Reading a nanobody interface on a MarR family regulator

How can a binder grip a surface where charged side chains of both signs lie among leucine, proline and tyrosine? That is the problem posed by this site on a MarR family transcriptional regulator from Methanomicrobiales. The binder is a nanobody, numbered sequentially along its chain. Every structure and outcome here is computed, not measured.

Target: MYDLVSFVGRGGVRRRVIKGLIKPNSPTDLAKQLDIERSTVSRVILELAEKGLVECLTPDSRMGRYYRTTEIGRKVIDVIEGKGE

Starting nanobody: QVQLVESGGGLVQTGDSLRLSCAASGRTSSLNDMGWFRQAPGKERELVAAITWDGDFAYYADFAKGRFTISRDNAKNMLYLRMSSLKPEDTAVYYCAAQGSRYTSWTERNFDYWGQGTQVTVSS

1. Q: Binder D33 (CDR1) forms a salt bridge with target R68, Y103 (CDR3) rests against that arginine, and Y59 (CDR2) lies on target T58 and Y66. Is D33G+Y59W+Y103I a predicted gain, loss or wash?

A: A large loss, with no reliable pose. Removing the charge partner of R68 may contribute, but the three substitutions cannot be separated.

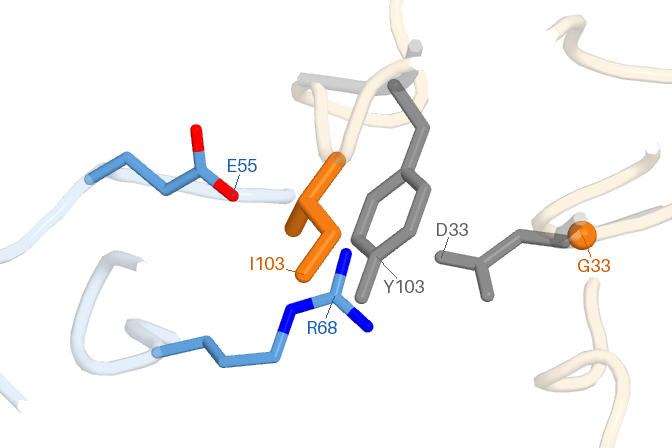
Y103I and D33G on the earlier design's pose near target E55 and R68, with old side chains gray, new ones orange and target residues blue. The close-ups each come from a single predicted structure, whose polar contacts are dashed; a bond that most other predictions lack is treated as absent in the text.

2. Q: Binder F57 (CDR2) sits against target P24 and Y66, Y103 against target R68, and T107 (CDR3) against target P59. Does F57Y+Y103F+T107I improve predicted binding over the best design so far?

A: No, it declines sharply. The changes look modest, yet the mutant finds no dependable placement, leaving no contacts to explain why.

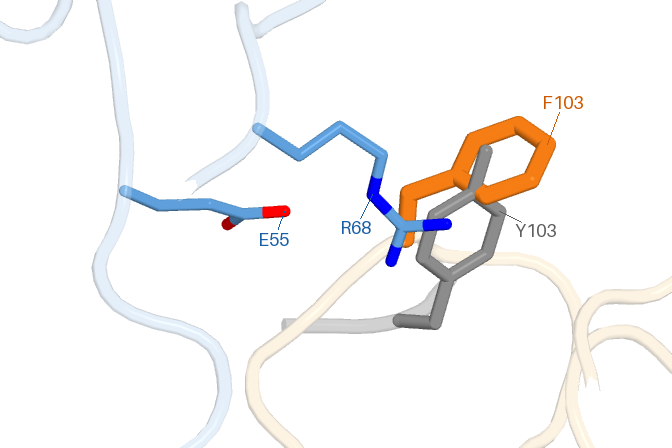
Y103F on the earlier design's pose, with target E55 and R68.

3. Q: Binder D56 (CDR2) pairs with target K23. Would switching to D56G improve the modelled binding?

A: No, it is a lateral change and is not kept. Glycine makes no lasting contact, so the salt bridge seems dispensable, perhaps because water solvates these charges about as well.

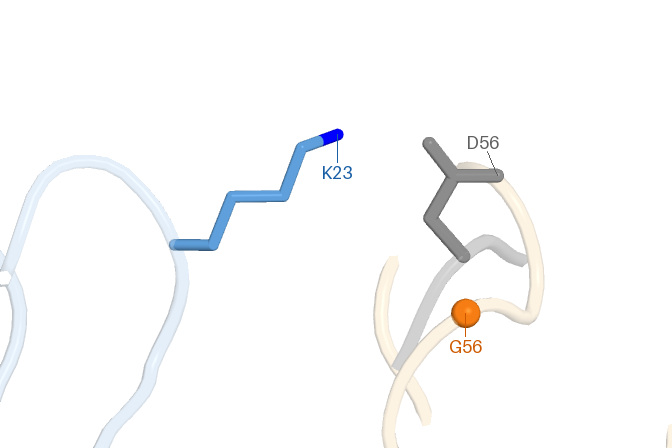
D56G beside target K23.

4. Q: The ring of binder F57 lies against target P24 and Y66. Is F57Q expected to enhance or reduce affinity?

A: It is expected to reduce it, and the pose becomes uncertain. A flexible, polar amide probably cannot replace a flat, nonpolar face against proline and tyrosine rings.

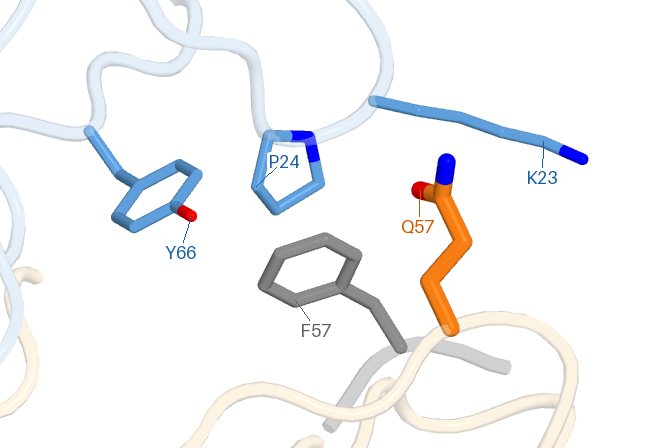
F57Q with target K23, P24 and Y66.

5. Q: Binder Y103 leans on target R68. Would Y103L be a stronger or weaker candidate?

A: Stronger, the prediction says, and it becomes the best design so far. Leucine settles against target E71 and R74, and its backbone hydrogen-bonds to E71. The smaller side chain may let CDR3 fit against this helix, using the nonpolar stems of its charged residues.

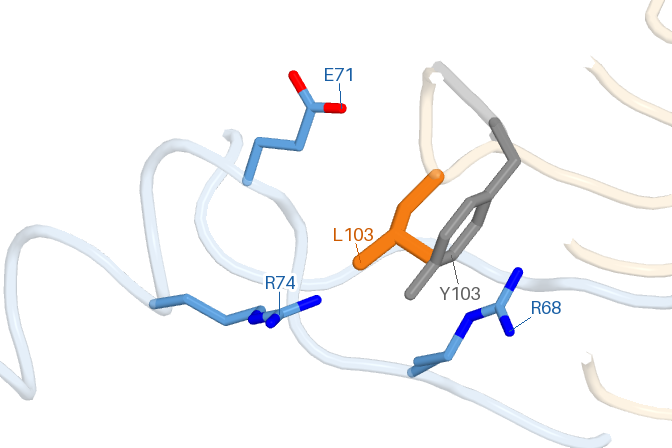
Y103L with target R68, E71 and R74, the old binder overlaid on the new pose.

6. Q: In CDR2, binder D54 grazes target K23 and D56 pairs with it. In CDR3, S105 contacts target L57 and hydrogen-bonds through its backbone to target E55. Is D54T+D56E+S105G a predicted gain, loss or wash?

A: A loss. Binder T54 has no stable contact, E56 only brushes K23, and G105 only skims target C56 and L57. Since the K23 bridge seemed dispensable, a loosened CDR3 is a plausible but unproven cause.

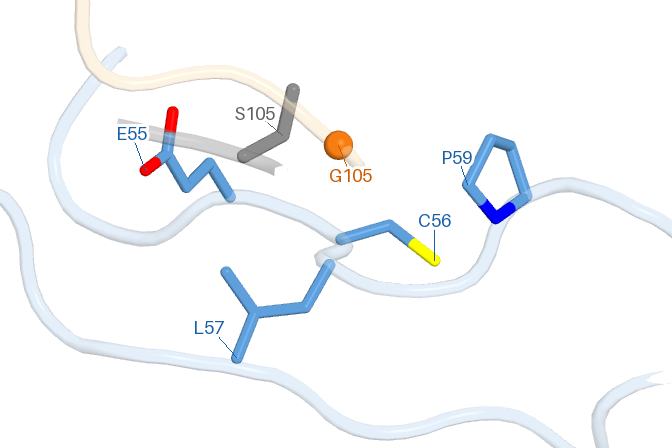
S105G with target E55, C56, L57 and P59.

7. Q: Binder D56 pairs with target K23, F57 covers target P24 and Y66, and R102 (CDR3) grazes target E71. Is predicted binding improved in D56F+F57P+R102F?

A: No, it falls steeply, and no trustworthy pose emerges. Losing the F57 ring is one suspect, given mutant 4, though either other substitution could contribute.

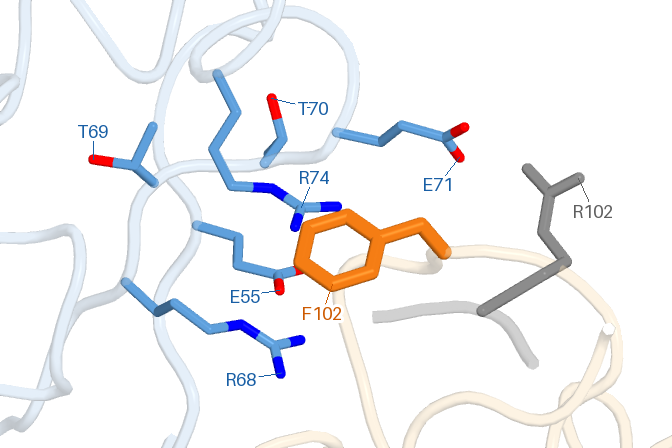
R102F with target E55, R68, E71 and R74.

8. Q: Binder Y59 rests on target T58 and Y66. Would adopting Y59Q improve the modelled interface?

A: Yes, an improvement, carried forward with Y103L. Glutamine keeps both contacts. Binder framework residue L47 now reaches target P59 and M63, and binder F57 adds target L57. A slimmer side chain may let its neighbours move closer.

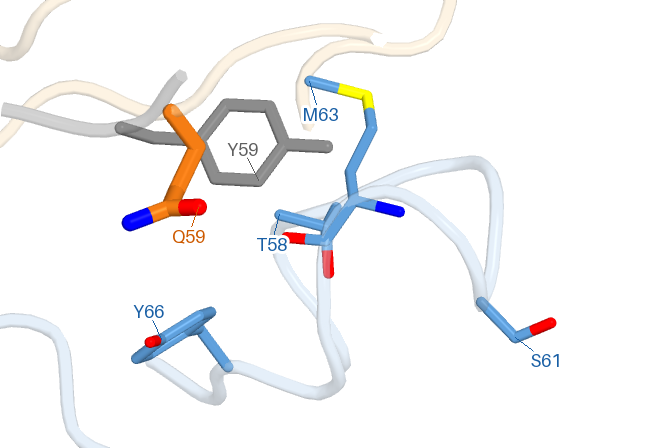
Y59Q with target T58, S61, M63 and Y66.

9. Q: Binder D33 pairs with target R68, F57 touches target P24, L57 and Y66, and L103 engages target E71 and R74. Is D33N+F57W+L103M expected to enhance or reduce affinity?

A: It is expected to reduce it greatly, with no credible pose. Neutralizing D33 or enlarging F57 could upset the fit, but no substitution is isolated.

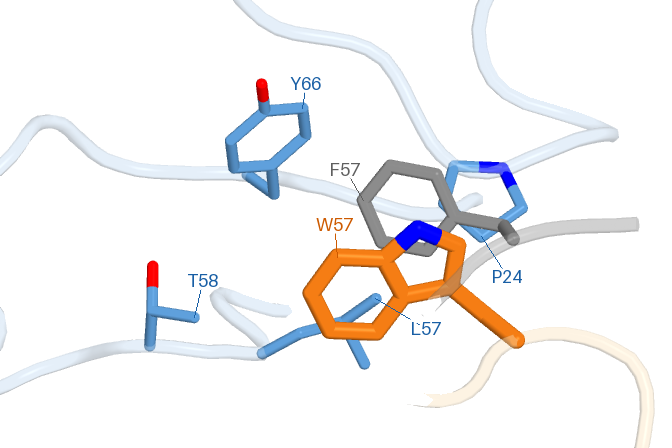
F57W with target P24, L57, T58 and Y66.

10. Q: Binder T52 (CDR2) lightly touches target P24 and R68, F57 lies on target P24, L57 and Y66, and L103 meets target E71 and R74. Would T52Y+F57H+L103I be a stronger or weaker candidate?

A: Far weaker in the prediction, which cannot place it reliably. Crowding by tyrosine, histidine's polarity and isoleucine's branching near the backbone are all possible causes.

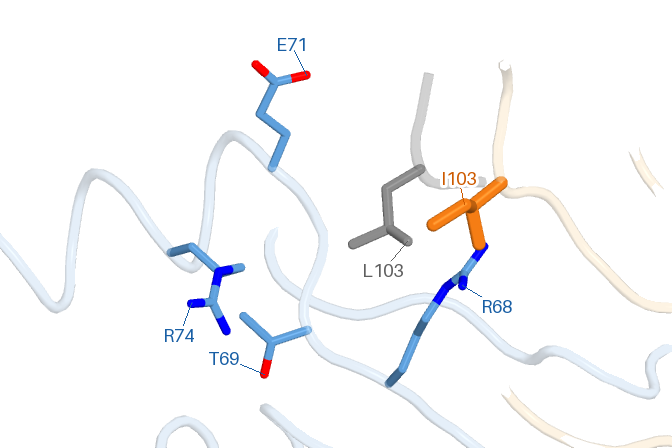
L103I with target R68, T69, E71 and R74.

11. Q: Binder D33 forms a salt bridge with target R68. Is D33E a predicted gain, loss or wash?

A: A loss, although the bridge survives. Binder Q59 gains contact with target M63 and a hydrogen bond to target Y66, and binder D62 bonds backbone to backbone with target R62. Meanwhile binder L47 leaves target P59, and binder K65 loses its bond to the R62 backbone. Glutamate's extra carbon may shift the fit, but these mixed changes do not clearly explain the result.

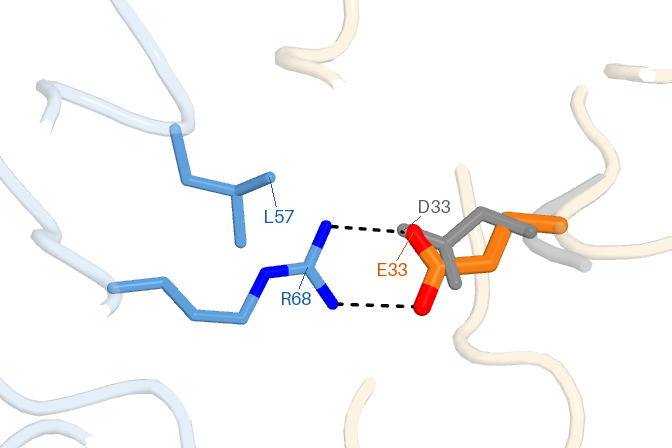
D33E with target L57 and R68.

12. Q: Binder T104 (CDR3) hydrogen-bonds to target R68 through its backbone. Does T104R improve predicted binding over the best design so far?

A: No, the two are on a par, and T104 stays. The bond persists, and binder R102 now rests against target E71. A main-chain contact probably depends little on which side chain is attached.

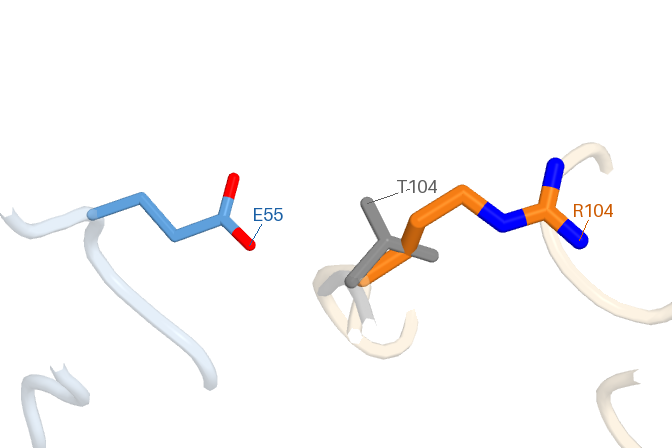
T104R with target E55.

13. Q: Binder D33 pairs with target R68, T52 brushes target P24 and R68, and F57 contacts target P24, L57 and Y66. Would switching to D33G+T52S+F57Y improve the modelled binding?

A: No, it is a major setback, with no convincing pose. Positions 33 and 57 each proved sensitive alone, so either may be responsible, and T52S is not cleared.

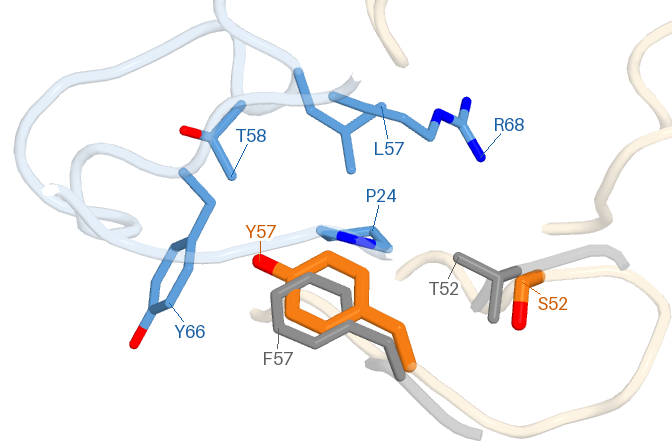
F57Y and T52S on the earlier design's pose, with target P24, L57, Y66 and R68.

14. Q: In CDR3, binder L103 engages target E71 and R74, and T107 grazes target P59. W106 lies on target L57 and T58, bonding backbone to backbone with L57. Is L103I+W106K+T107E expected to enhance or reduce affinity?

A: A large reduction is expected, and the placement is unresolved. Putting charges against leucine and proline while removing tryptophan's broad face is probably costly, though the blame cannot be divided.

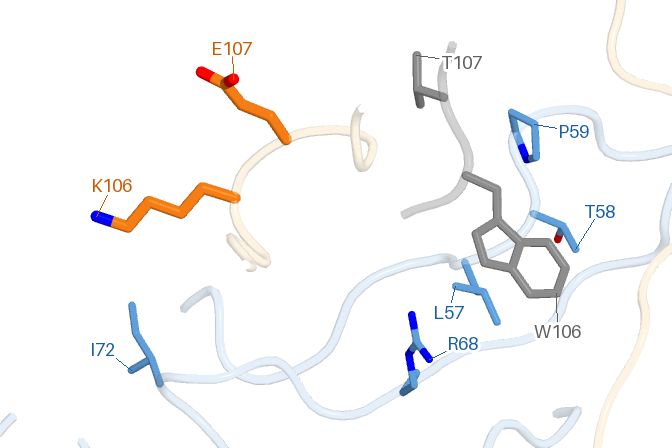
W106K and T107E on the earlier design's pose, with target L57, T58, P59 and R68.

15. Q: Binder S105 touches target L57, and its backbone hydrogen-bonds to target E55. Would S105D be a stronger or weaker candidate?

A: Neither; it is predicted to be equivalent and is set aside. Both contacts remain. The new negative charge lies near E55, apparently at little net cost.

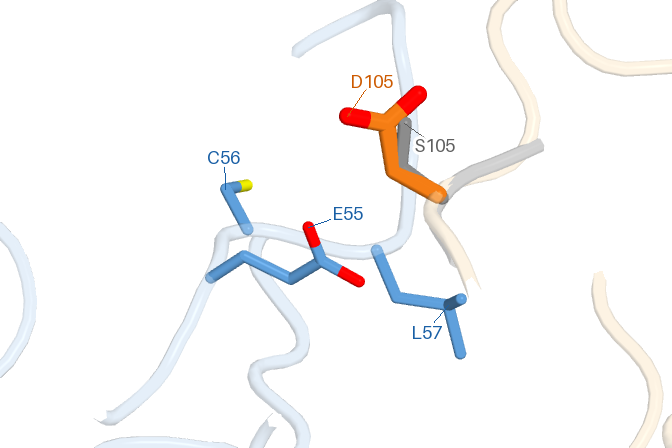
S105D with target E55, C56 and L57.

16. Q: Binder W53 (CDR2) has no regular target contact, T104 bonds through its backbone to target R68, and S105 contacts target E55 and L57. Is W53R+T104K+S105P a predicted gain, loss or wash?

A: A gain, and all three are kept. Binder R53 remains out of contact, and K104 retains the backbone bond. P105 gives up the hydrogen bond but nestles against target E55, L57 and P59. Proline may stiffen the loop while adding nonpolar contact, though no substitution can be credited alone. The shifts around binder L47, Q59, D62 and K65 seen in mutant 11 recur, and Q59 also leaves target T58. Since mutant 11 fared worse, those shifts are unlikely to explain the gain by themselves.

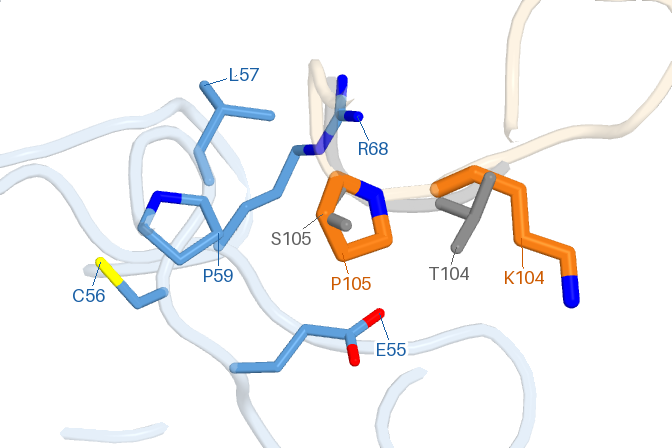
S105P and T104K with target E55, C56, L57, P59 and R68.

The best design overall is W53R+Y59Q+Y103L+T104K+S105P, predicted to bind far better than the start, with a confidently modelled interface.

Final nanobody: QVQLVESGGGLVQTGDSLRLSCAASGRTSSLNDMGWFRQAPGKERELVAAITRDGDFAQYADFAKGRFTISRDNAKNMLYLRMSSLKPEDTAVYYCAAQGSRLKPWTERNFDYWGQGTQVTVSS

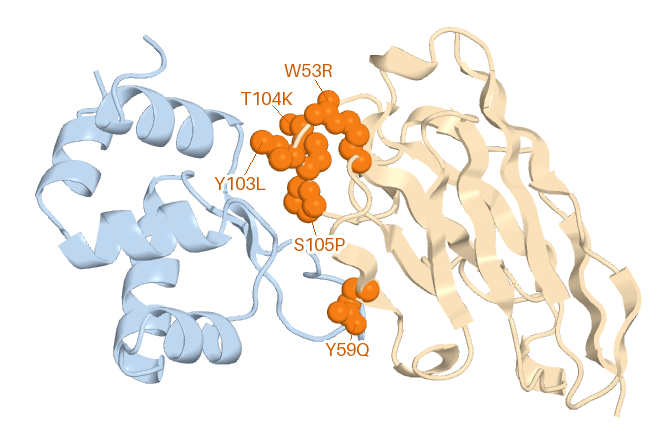
The final complex, with the target pale blue, the binder pale orange and side chains that differ from the start as orange spheres.

What does this target want? The predictions favor a short acid at binder position 33, facing target R68, and phenylalanine at 57, against target P24, L57 and Y66. They prefer glutamine to tyrosine at 59, beside target M63 and Y66, and leucine to tyrosine at 103, against target R68, E71 and R74.

In the final model, binder R102 pairs with target E71, and K104 and W106 make main-chain hydrogen bonds to target R68 and L57. Binder P105, W106 and T107 cover the stretch around target L57 and P59, which appears to suit largely nonpolar side chains. Binder positions 56 and 104 look tolerant.

The predictions argue against lengthening binder D33 or replacing the F57 ring with an amide. Every mutant altering either residue fared worse, although most carried other substitutions too.